# Fitting a nanobody to a glutathione S-transferase

The target, a glutathione S-transferase from Actinomycetota, presents a site where aromatic side chains lie among charged ones. A binder has to cover nonpolar surface without leaving nearby charges and hydrogen-bonding groups short of partners. All structures and binding effects here are computed estimates that experiments would have to confirm.

Target sequence: MTTSTPILHITERSLWEAARARGTYEMSTRGRTLQEEGFIHCSTRAQLPRTAAFYEGVDDLVVLVVDPSRLDAPVKYEAAKPGGEEFPHVYGPIPVDAVVDVETWD

Starting nanobody: EVQLVESGGGLVQPGGSLRLSCAASGGTSNIHAMGWFRQAPGKEREFVAAILWFDGHTAYADSVKGRFTISADNSKNTAYLQMNSLKPEDTAVYYCAKYRGYEPEDWGQGTLVTVSS

The two are predicted to dock like this:
């Protein structure tokens, strides 16, 4: 199977399980929805440990492995300010079928 | 445009304590988190601690866990870094950052902390 570089999203298992029941995942940064943020914040594999720092002490975390080719919404690599580190942002819901693997984060 | 002003840096002996403050003013309605980074001479800026504005959840670099405590007063748009049990390797310029999402968006000008035996 040909894949583009996957993008990763760390989240709580309970949020993932709720998304599986609905068919789409719509949470972004911790405590904020897609609607509140405007996009779903994701990471490359190399970036993930820095994002995970915001989940220190939170139990039962998972990493959603997203195939960008299965997304309906655009993916944009963006920084918070010019010259900053660019992170993948998904500008719409992530269909559960776009999540090709779910890894445990510990 | 948000403005971040750090204070509280100085010279301290090993084992001593300092408390840093970072007051945010201007465009403060979009704060997701506030945090502290530090940069020693000849090294890259490194993460120290962050606090989520939404619920007060904290994150720390391993090198400071148990010694440093970040806290916030949302009514004053101010974050604090209590630094205890200071070591010479904590010597650095400490920068406050305002986060948008998980990324530092805006930075203060820094406050120097020197830990000298």
């Amino acid at each position: 199977m040909t894949t583009s570089t996957p993008i990763l999203h760390i989240t709580e298992r309970s949020l993932w399980e709720a998304a599986r029941a609905r068919g789409t995942y719509e949470m972004s940064t911790r405590g904020r929805t897609l609607q509140e943020e405007g996009f779903i914040h994701c990471s490359t594999r190399a970036q993930l440990p820095r994002t995970a720092a915001f989940y220190e002490g939170v139990d039962d975390l998972v990493v959603l492995v997203v195939d960008p080719s299965r997304l309906d919404a655009p993916v944009k690599y963006e920084a918070a300010k010019p010259g900053g580190e660019e992170f993948p942002h998904v500008y719409g819901p992530i269909p559960v079928d776009a999540v090709v693997d779910v890894e445990t984060w510990d | 445009e948000v403005q971040l002003v750090e204070s509280g840096g100085g010279l301290v002996q090993p084992g001593g304590s300092l408390r840093l403050s970072c007051a945010a003013s201007g465009g403060t309605s979009n704060i997701h988190a506030m945090g502290w980074f530090r940069q020693a001479p000849g090294k890259e800026r490194e993460f120290v601690a962050a606090i989520l504005w939404f619920d007060g959840h904290t994150a720390y670099a391993d090198s400071v866990k148990g010694r440093f405590t970040i806290s916030a007063d949302n009514s004053k748009n101010t974050a604090y870094l209590q630094m205890n049990s200071l070591k010479p390797e904590d010597t650095a310029v400490y920068y406050c950052a305002k986060y948008r999402g998980y990324e530092p968006e805006d930075w203060g000008q820094g406050t120097l902390v020197t830990v000298s035996s």

Numbering is sequential along each chain, with no antibody scheme applied. Every mutation is in the binder, and each round starts from the running best.

## 1. L52->F and R100->A

Binder L52, in CDR2, lies against target R30 and F54, while R100, in CDR3, only grazes target F39. For this pair, the model expects binding to rise, and both mutations are carried forward.

F52 keeps the leucine's partners, and A100 makes no lasting contact. An aromatic ring plausibly suits both an arginine and another ring, but removing R100 may contribute too.

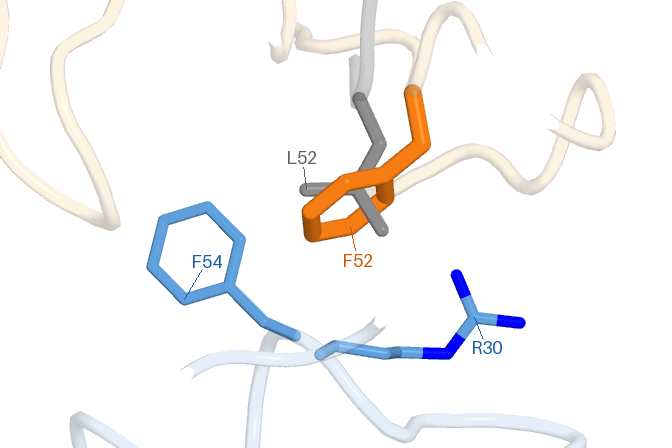
L52->F beside target R30 and F54, with the old side chain gray, the new one orange and target residues blue. Each close-up shows one of several predicted models, with close polar atoms joined by dashes; only those that persist from model to model count as bonds in the text.

## 2. F52->N

This round puts a small amide in place of the ring touching target R30 and F54. Predicted binding moves sharply downward from the running best.

The model cannot place the variant reliably. Asparagine probably offers too little nonpolar surface to cover these neighbors.

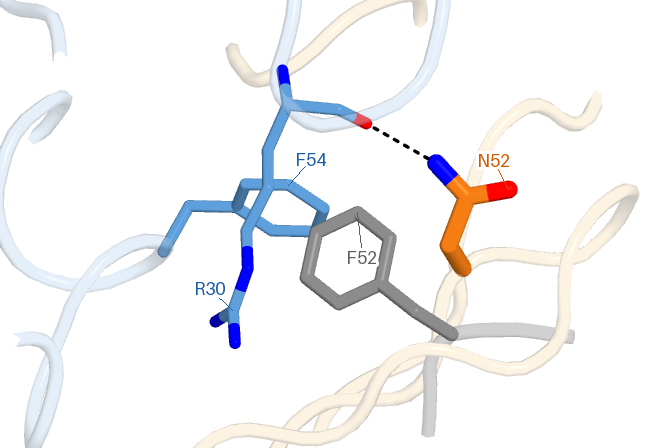
F52->N with target R30 and F54.

## 3. F52->V

The same ring, against target R30 and F54, now becomes a short, branched hydrocarbon. The predicted call is a large reduction in binding.

No dependable binding arrangement emerges. Since leucine and phenylalanine both fit, the position seems to need reach as well as nonpolar character.

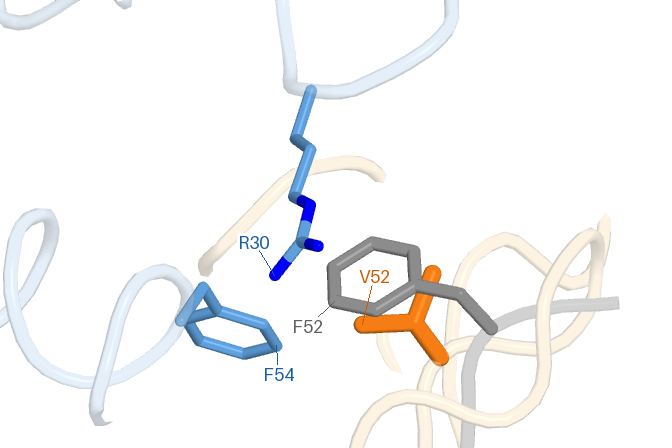
F52->V with target R30 and F54.

## 4. H32->Q

Binder H32, in CDR1, hydrogen-bonds to the backbone of target R30 and rests on target R32. In binding the target, the glutamine variant is predicted to be far inferior to the running best.

Its position on the target is uncertain. Glutamine can form hydrogen bonds, but may not replace the flat ring against the arginine.

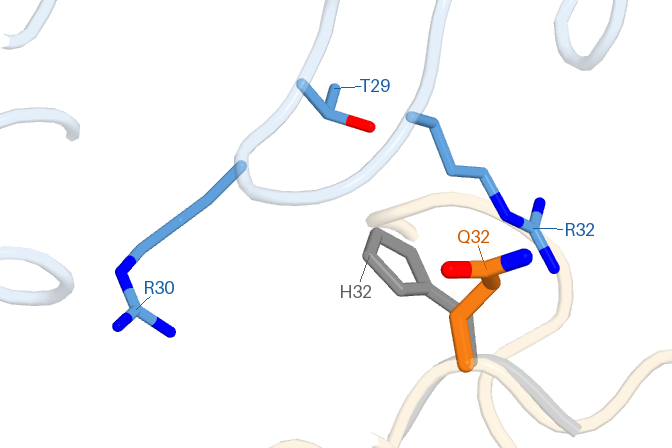
H32->Q overlaid on the earlier pose, with target T29, R30 and R32.

## 5. F54->Y and Y99->F

The binder's own F54, in CDR2, touches target R30 and G31, and Y99, in CDR3, touches target F54. With one hydroxyl added and another removed, the model expects binding to fall steeply.

It finds no convincing complex. The old contacts do not explain so large an effect, and either mutation could be responsible.

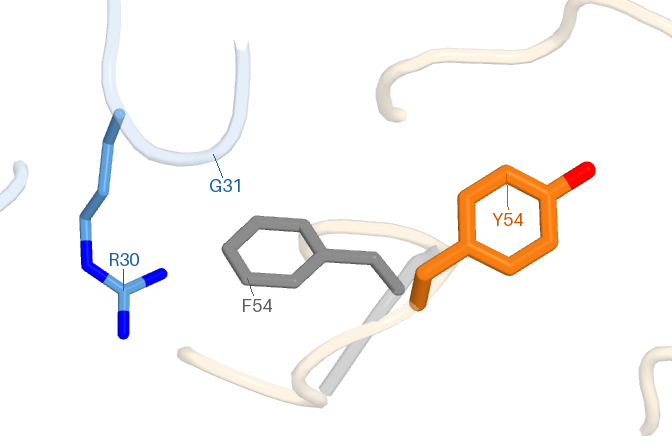
Binder F54->Y overlaid on the earlier pose, with target R30 and G31.

## 6. H32->D

An acid replaces the histidine that meets the target's R30 backbone and R32. Per the model, binding drops far below the running best.

Nearby arginines might seem to invite aspartate, yet the variant has no reliable placement. Together with glutamine, this suggests that histidine's ring shape matters.

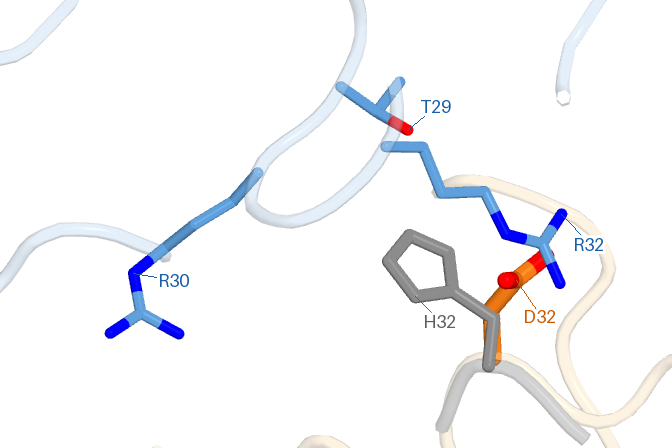
H32->D overlaid on the earlier pose, with target T29, R30 and R32.

## 7. N30->D and Y102->N

Binder N30, in CDR1, hydrogen-bonds to target R32. Y102, in CDR3, nestles among target T29, R30, H41, T51 and F54, with hydrogen bonds to the target's R30 backbone and Y55. The prediction is greatly weakened binding.

The complex is unresolved. Losing so well connected a ring is the likelier cause, although N30->D is not tested separately.

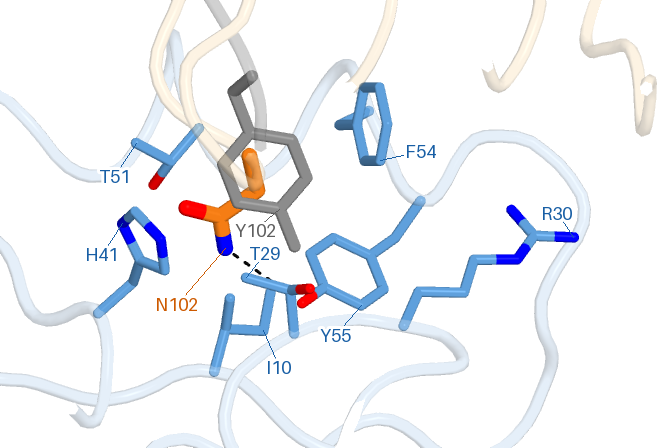
Y102->N with target T29, R30, H41, T51, F54 and Y55.

## 8. I31->Y and F54->L

Binder I31, in CDR1, brushes target R32, and binder F54 covers target R30 and G31. The pair presumably makes a much poorer binder than the running best.

The model settles on no clear orientation. Leucine may lie less flat against the target loop, or the new tyrosine may crowd it.

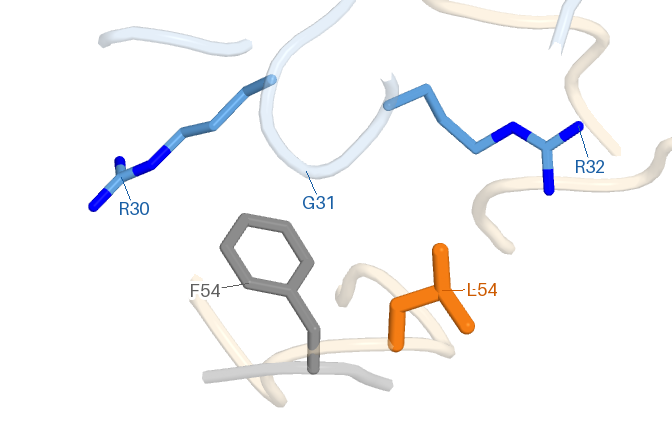
Binder F54->L with target R30, G31 and R32.

## 9. H57->G and Y102->F

Binder H57, in CDR2, leans on target R30 and hydrogen-bonds to the backbone of target E56. Y102 hydrogen-bonds to target Y55 and the R30 backbone. For these mutations, the model expects a large fall in binding.

No trustworthy structure results. Both remove hydrogen-bonding groups, so either could account for the loss.

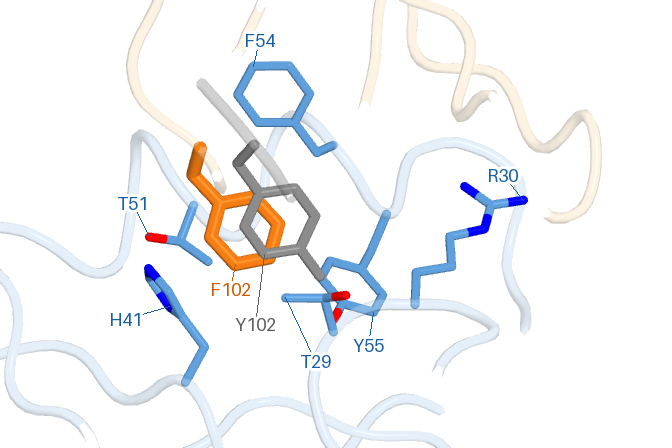
Y102->F with target T29, R30, H41, T51, F54 and Y55.

## 10. H57->K

Here the histidine touching target R30 and the E56 backbone changes alone. Relative to the running best, modelled binding moves far downward.

The variant's placement is doubtful. As with glycine, the ring is gone, and lysine may also be repelled by target R30.

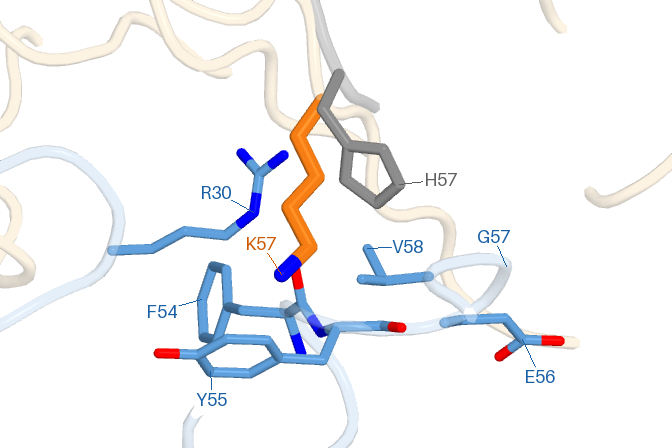
H57->K overlaid on the earlier pose, with target R30, E56, G57 and V58.

## 11. D55->G and Y99->H

Binder D55, in CDR2, forms a salt bridge with target R30, and Y99 sits against target F54. The predicted call is much weaker binding.

The model cannot dock this variant with confidence. The lost acid and the more polar ring at 99 are both plausible causes.

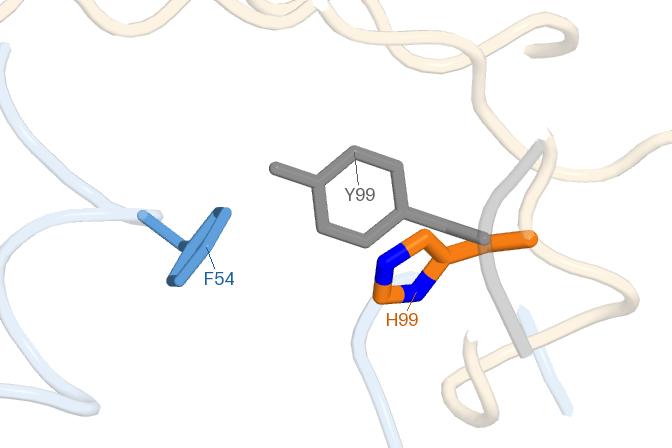
Y99->H overlaid on the earlier pose, with target F54.

## 12. Y102->W and P104->Y

Binder Y102 occupies the space by target H41, F54 and Y55, while P104, also in CDR3, skims target K81. The enlarged variant is predicted to bind far less well than the running best.

Its fit remains undetermined. Tryptophan may not match the tyrosine's space and hydrogen bonds, and removing proline may loosen the loop.

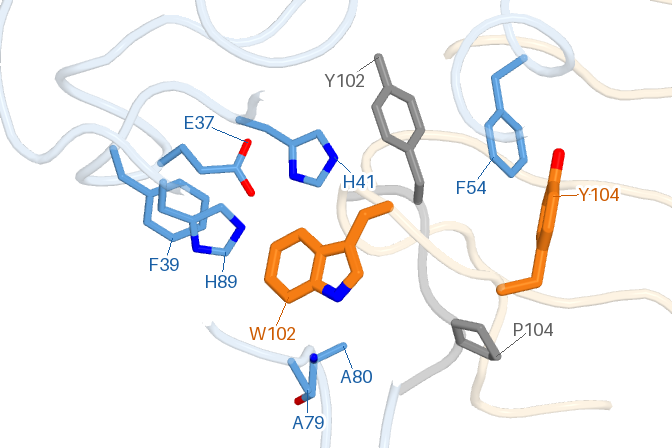
Y102->W and P104->Y with target E37, F39, H41, F54, A80 and H89.

## 13. N30->S and Y102->F

Binder N30 hydrogen-bonds to target R32, and Y102 to target Y55 and the R30 backbone. The model expects binding to fall heavily.

Again there is no credible complex. Losing the tyrosine hydroxyl is a shared feature with round 9, but serine may also reach target R32 poorly.

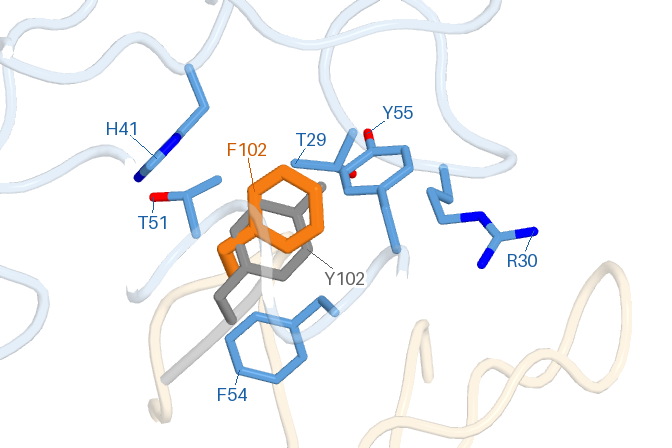
Y102->F among target T29, R30, H41, T51, F54 and Y55.

## 14. H57->N and Y102->F

These mutations alter the binder's hydrogen-bond partners for the target E56 backbone and Y55, respectively. Computed binding moves far below the running best.

The arrangement is again uncertain. Every variant with F102 fares badly, which suggests that the hydroxyl matters, though a second mutation is always present.

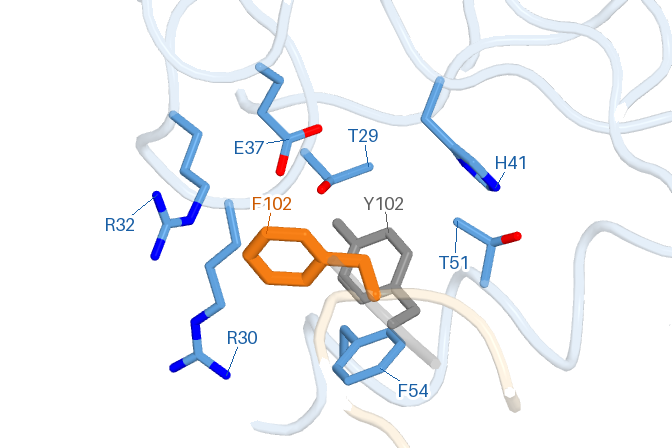
Y102->F with target T29, R30, R32, E37, H41, T51 and F54.

## 15. A33->L

Binder A33, in CDR1, has no persistent contact with the target. The predicted call for leucine is greatly enhanced binding, and this becomes the running best.

L33 reaches target F54. Binder A50 also gains contact with that ring, and H57 with target G57. Binder H32 loses its hydrogen bond to the target R30 backbone, and Y102 its packing against that arginine. Leucine probably fills a gap beside the target ring, outweighing these losses.

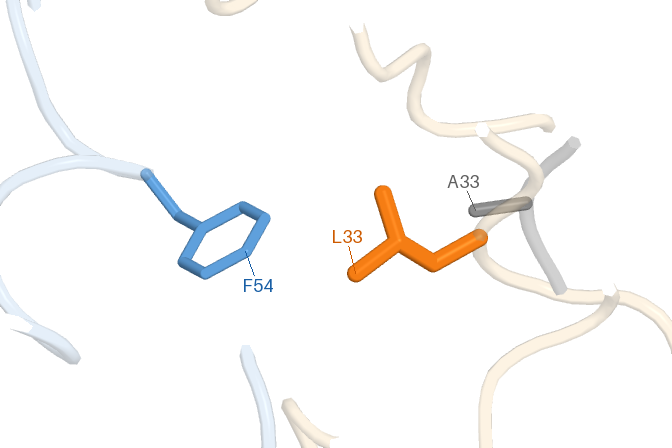
A33->L with target F54.

## 16. L33->M and E103->R

Binder L33 touches target F54. E103, in CDR3, rests on target F87 near the like charge of target E85. The double mutant is presumably a far weaker binder than the running best.

It has no well-supported pose. Arginine could complement target E85, but target R50 is also in this region and may repel it. Methionine might also fit less snugly than leucine.

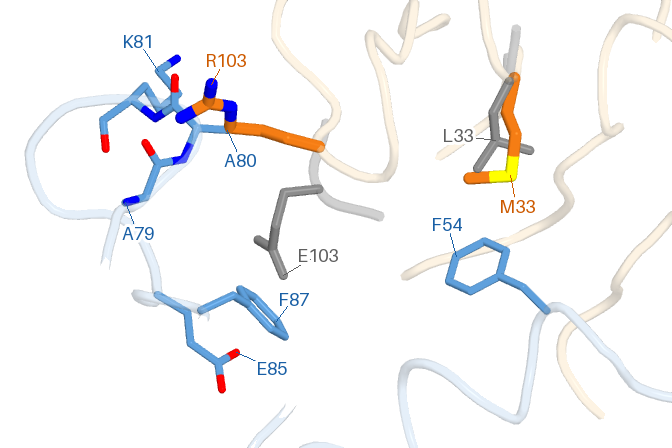
L33->M and E103->R overlaid on the earlier pose, with target F54, K81, E85 and F87.

## 17. W53->L and Y99->M

Binder W53, in CDR2, makes no regular target contact, while Y99 lies against target F54. The model expects binding to rise, and both mutations are kept.

M99 still touches target F54, binder framework residue F47 joins it, and L53 stays out of contact. Phenylalanine and histidine at 99 belonged to unsuccessful pairs, so a flexible nonpolar chain may pack better here. An indirect benefit from W53->L is also possible.

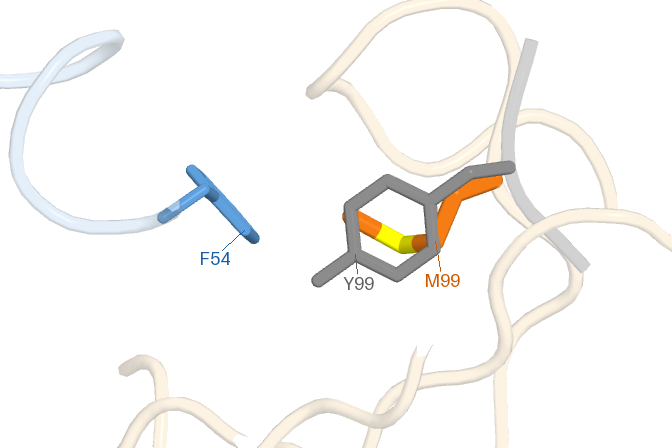
Y99->M with target F54.

## 18. A59->L and P104->E

Binder A59, in CDR2, touches target F54, and P104 lightly meets target A80 and K81. Per the model, binding moves steeply downward from the running best.

L59 contacts target F54 and E56, while E104 remains peripheral. Binder E103 gains hydrogen bonds to target H41 and H89 but loses its salt bridge to target R50. Binder F52 leaves target F54, and Y102 leaves target H41. Extra bulk or a looser CDR3 may be displacing valuable contacts.

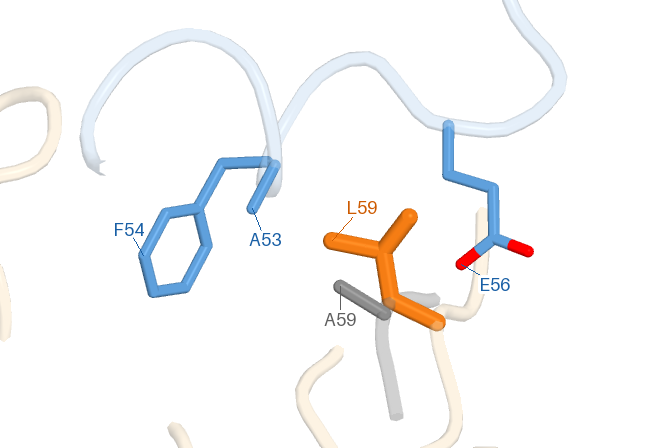
A59->L with target A53, F54 and E56.

## What this target wants

The best design comes from round 17 and carries A33->L, L52->F, W53->L, Y99->M and R100->A. It has a confidently modelled interface and is predicted to bind far better than the start.

Final sequence: EVQLVESGGGLVQPGGSLRLSCAASGGTSNIHLMGWFRQAPGKEREFVAAIFLFDGHTAYADSVKGRFTISADNSKNTAYLQMNSLKPEDTAVYYCAKMAGYEPEDWGQGTLVTVSS

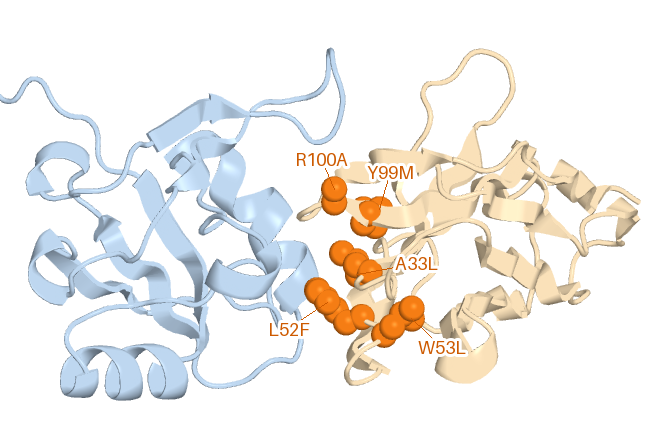
The final complex, with the target pale blue, the binder pale orange and side chains changed from the start as orange spheres.

The predictions favor a close nonpolar enclosure for target F54, built from binder L33, F47, A50, F52, A59, M99 and Y102. Leucine at 33 gives the clearest gain. Position 52 favors a large nonpolar side chain, and 59 may need to stay small.

Around target R30, the predictions favor histidines at binder positions 32 and 57, a ring at 54 and an acid at 55. Binder Y102 supplies both packing and hydrogen bonds, while E103 and K65 pair with target R50 and E56, respectively.

The clearest things to avoid are asparagine or valine at 52, glutamine or aspartate at 32, and lysine at 57. Replacing binder F54, D55, Y102, E103 or P104 also looks risky in the predictions, though that evidence comes only from paired mutations.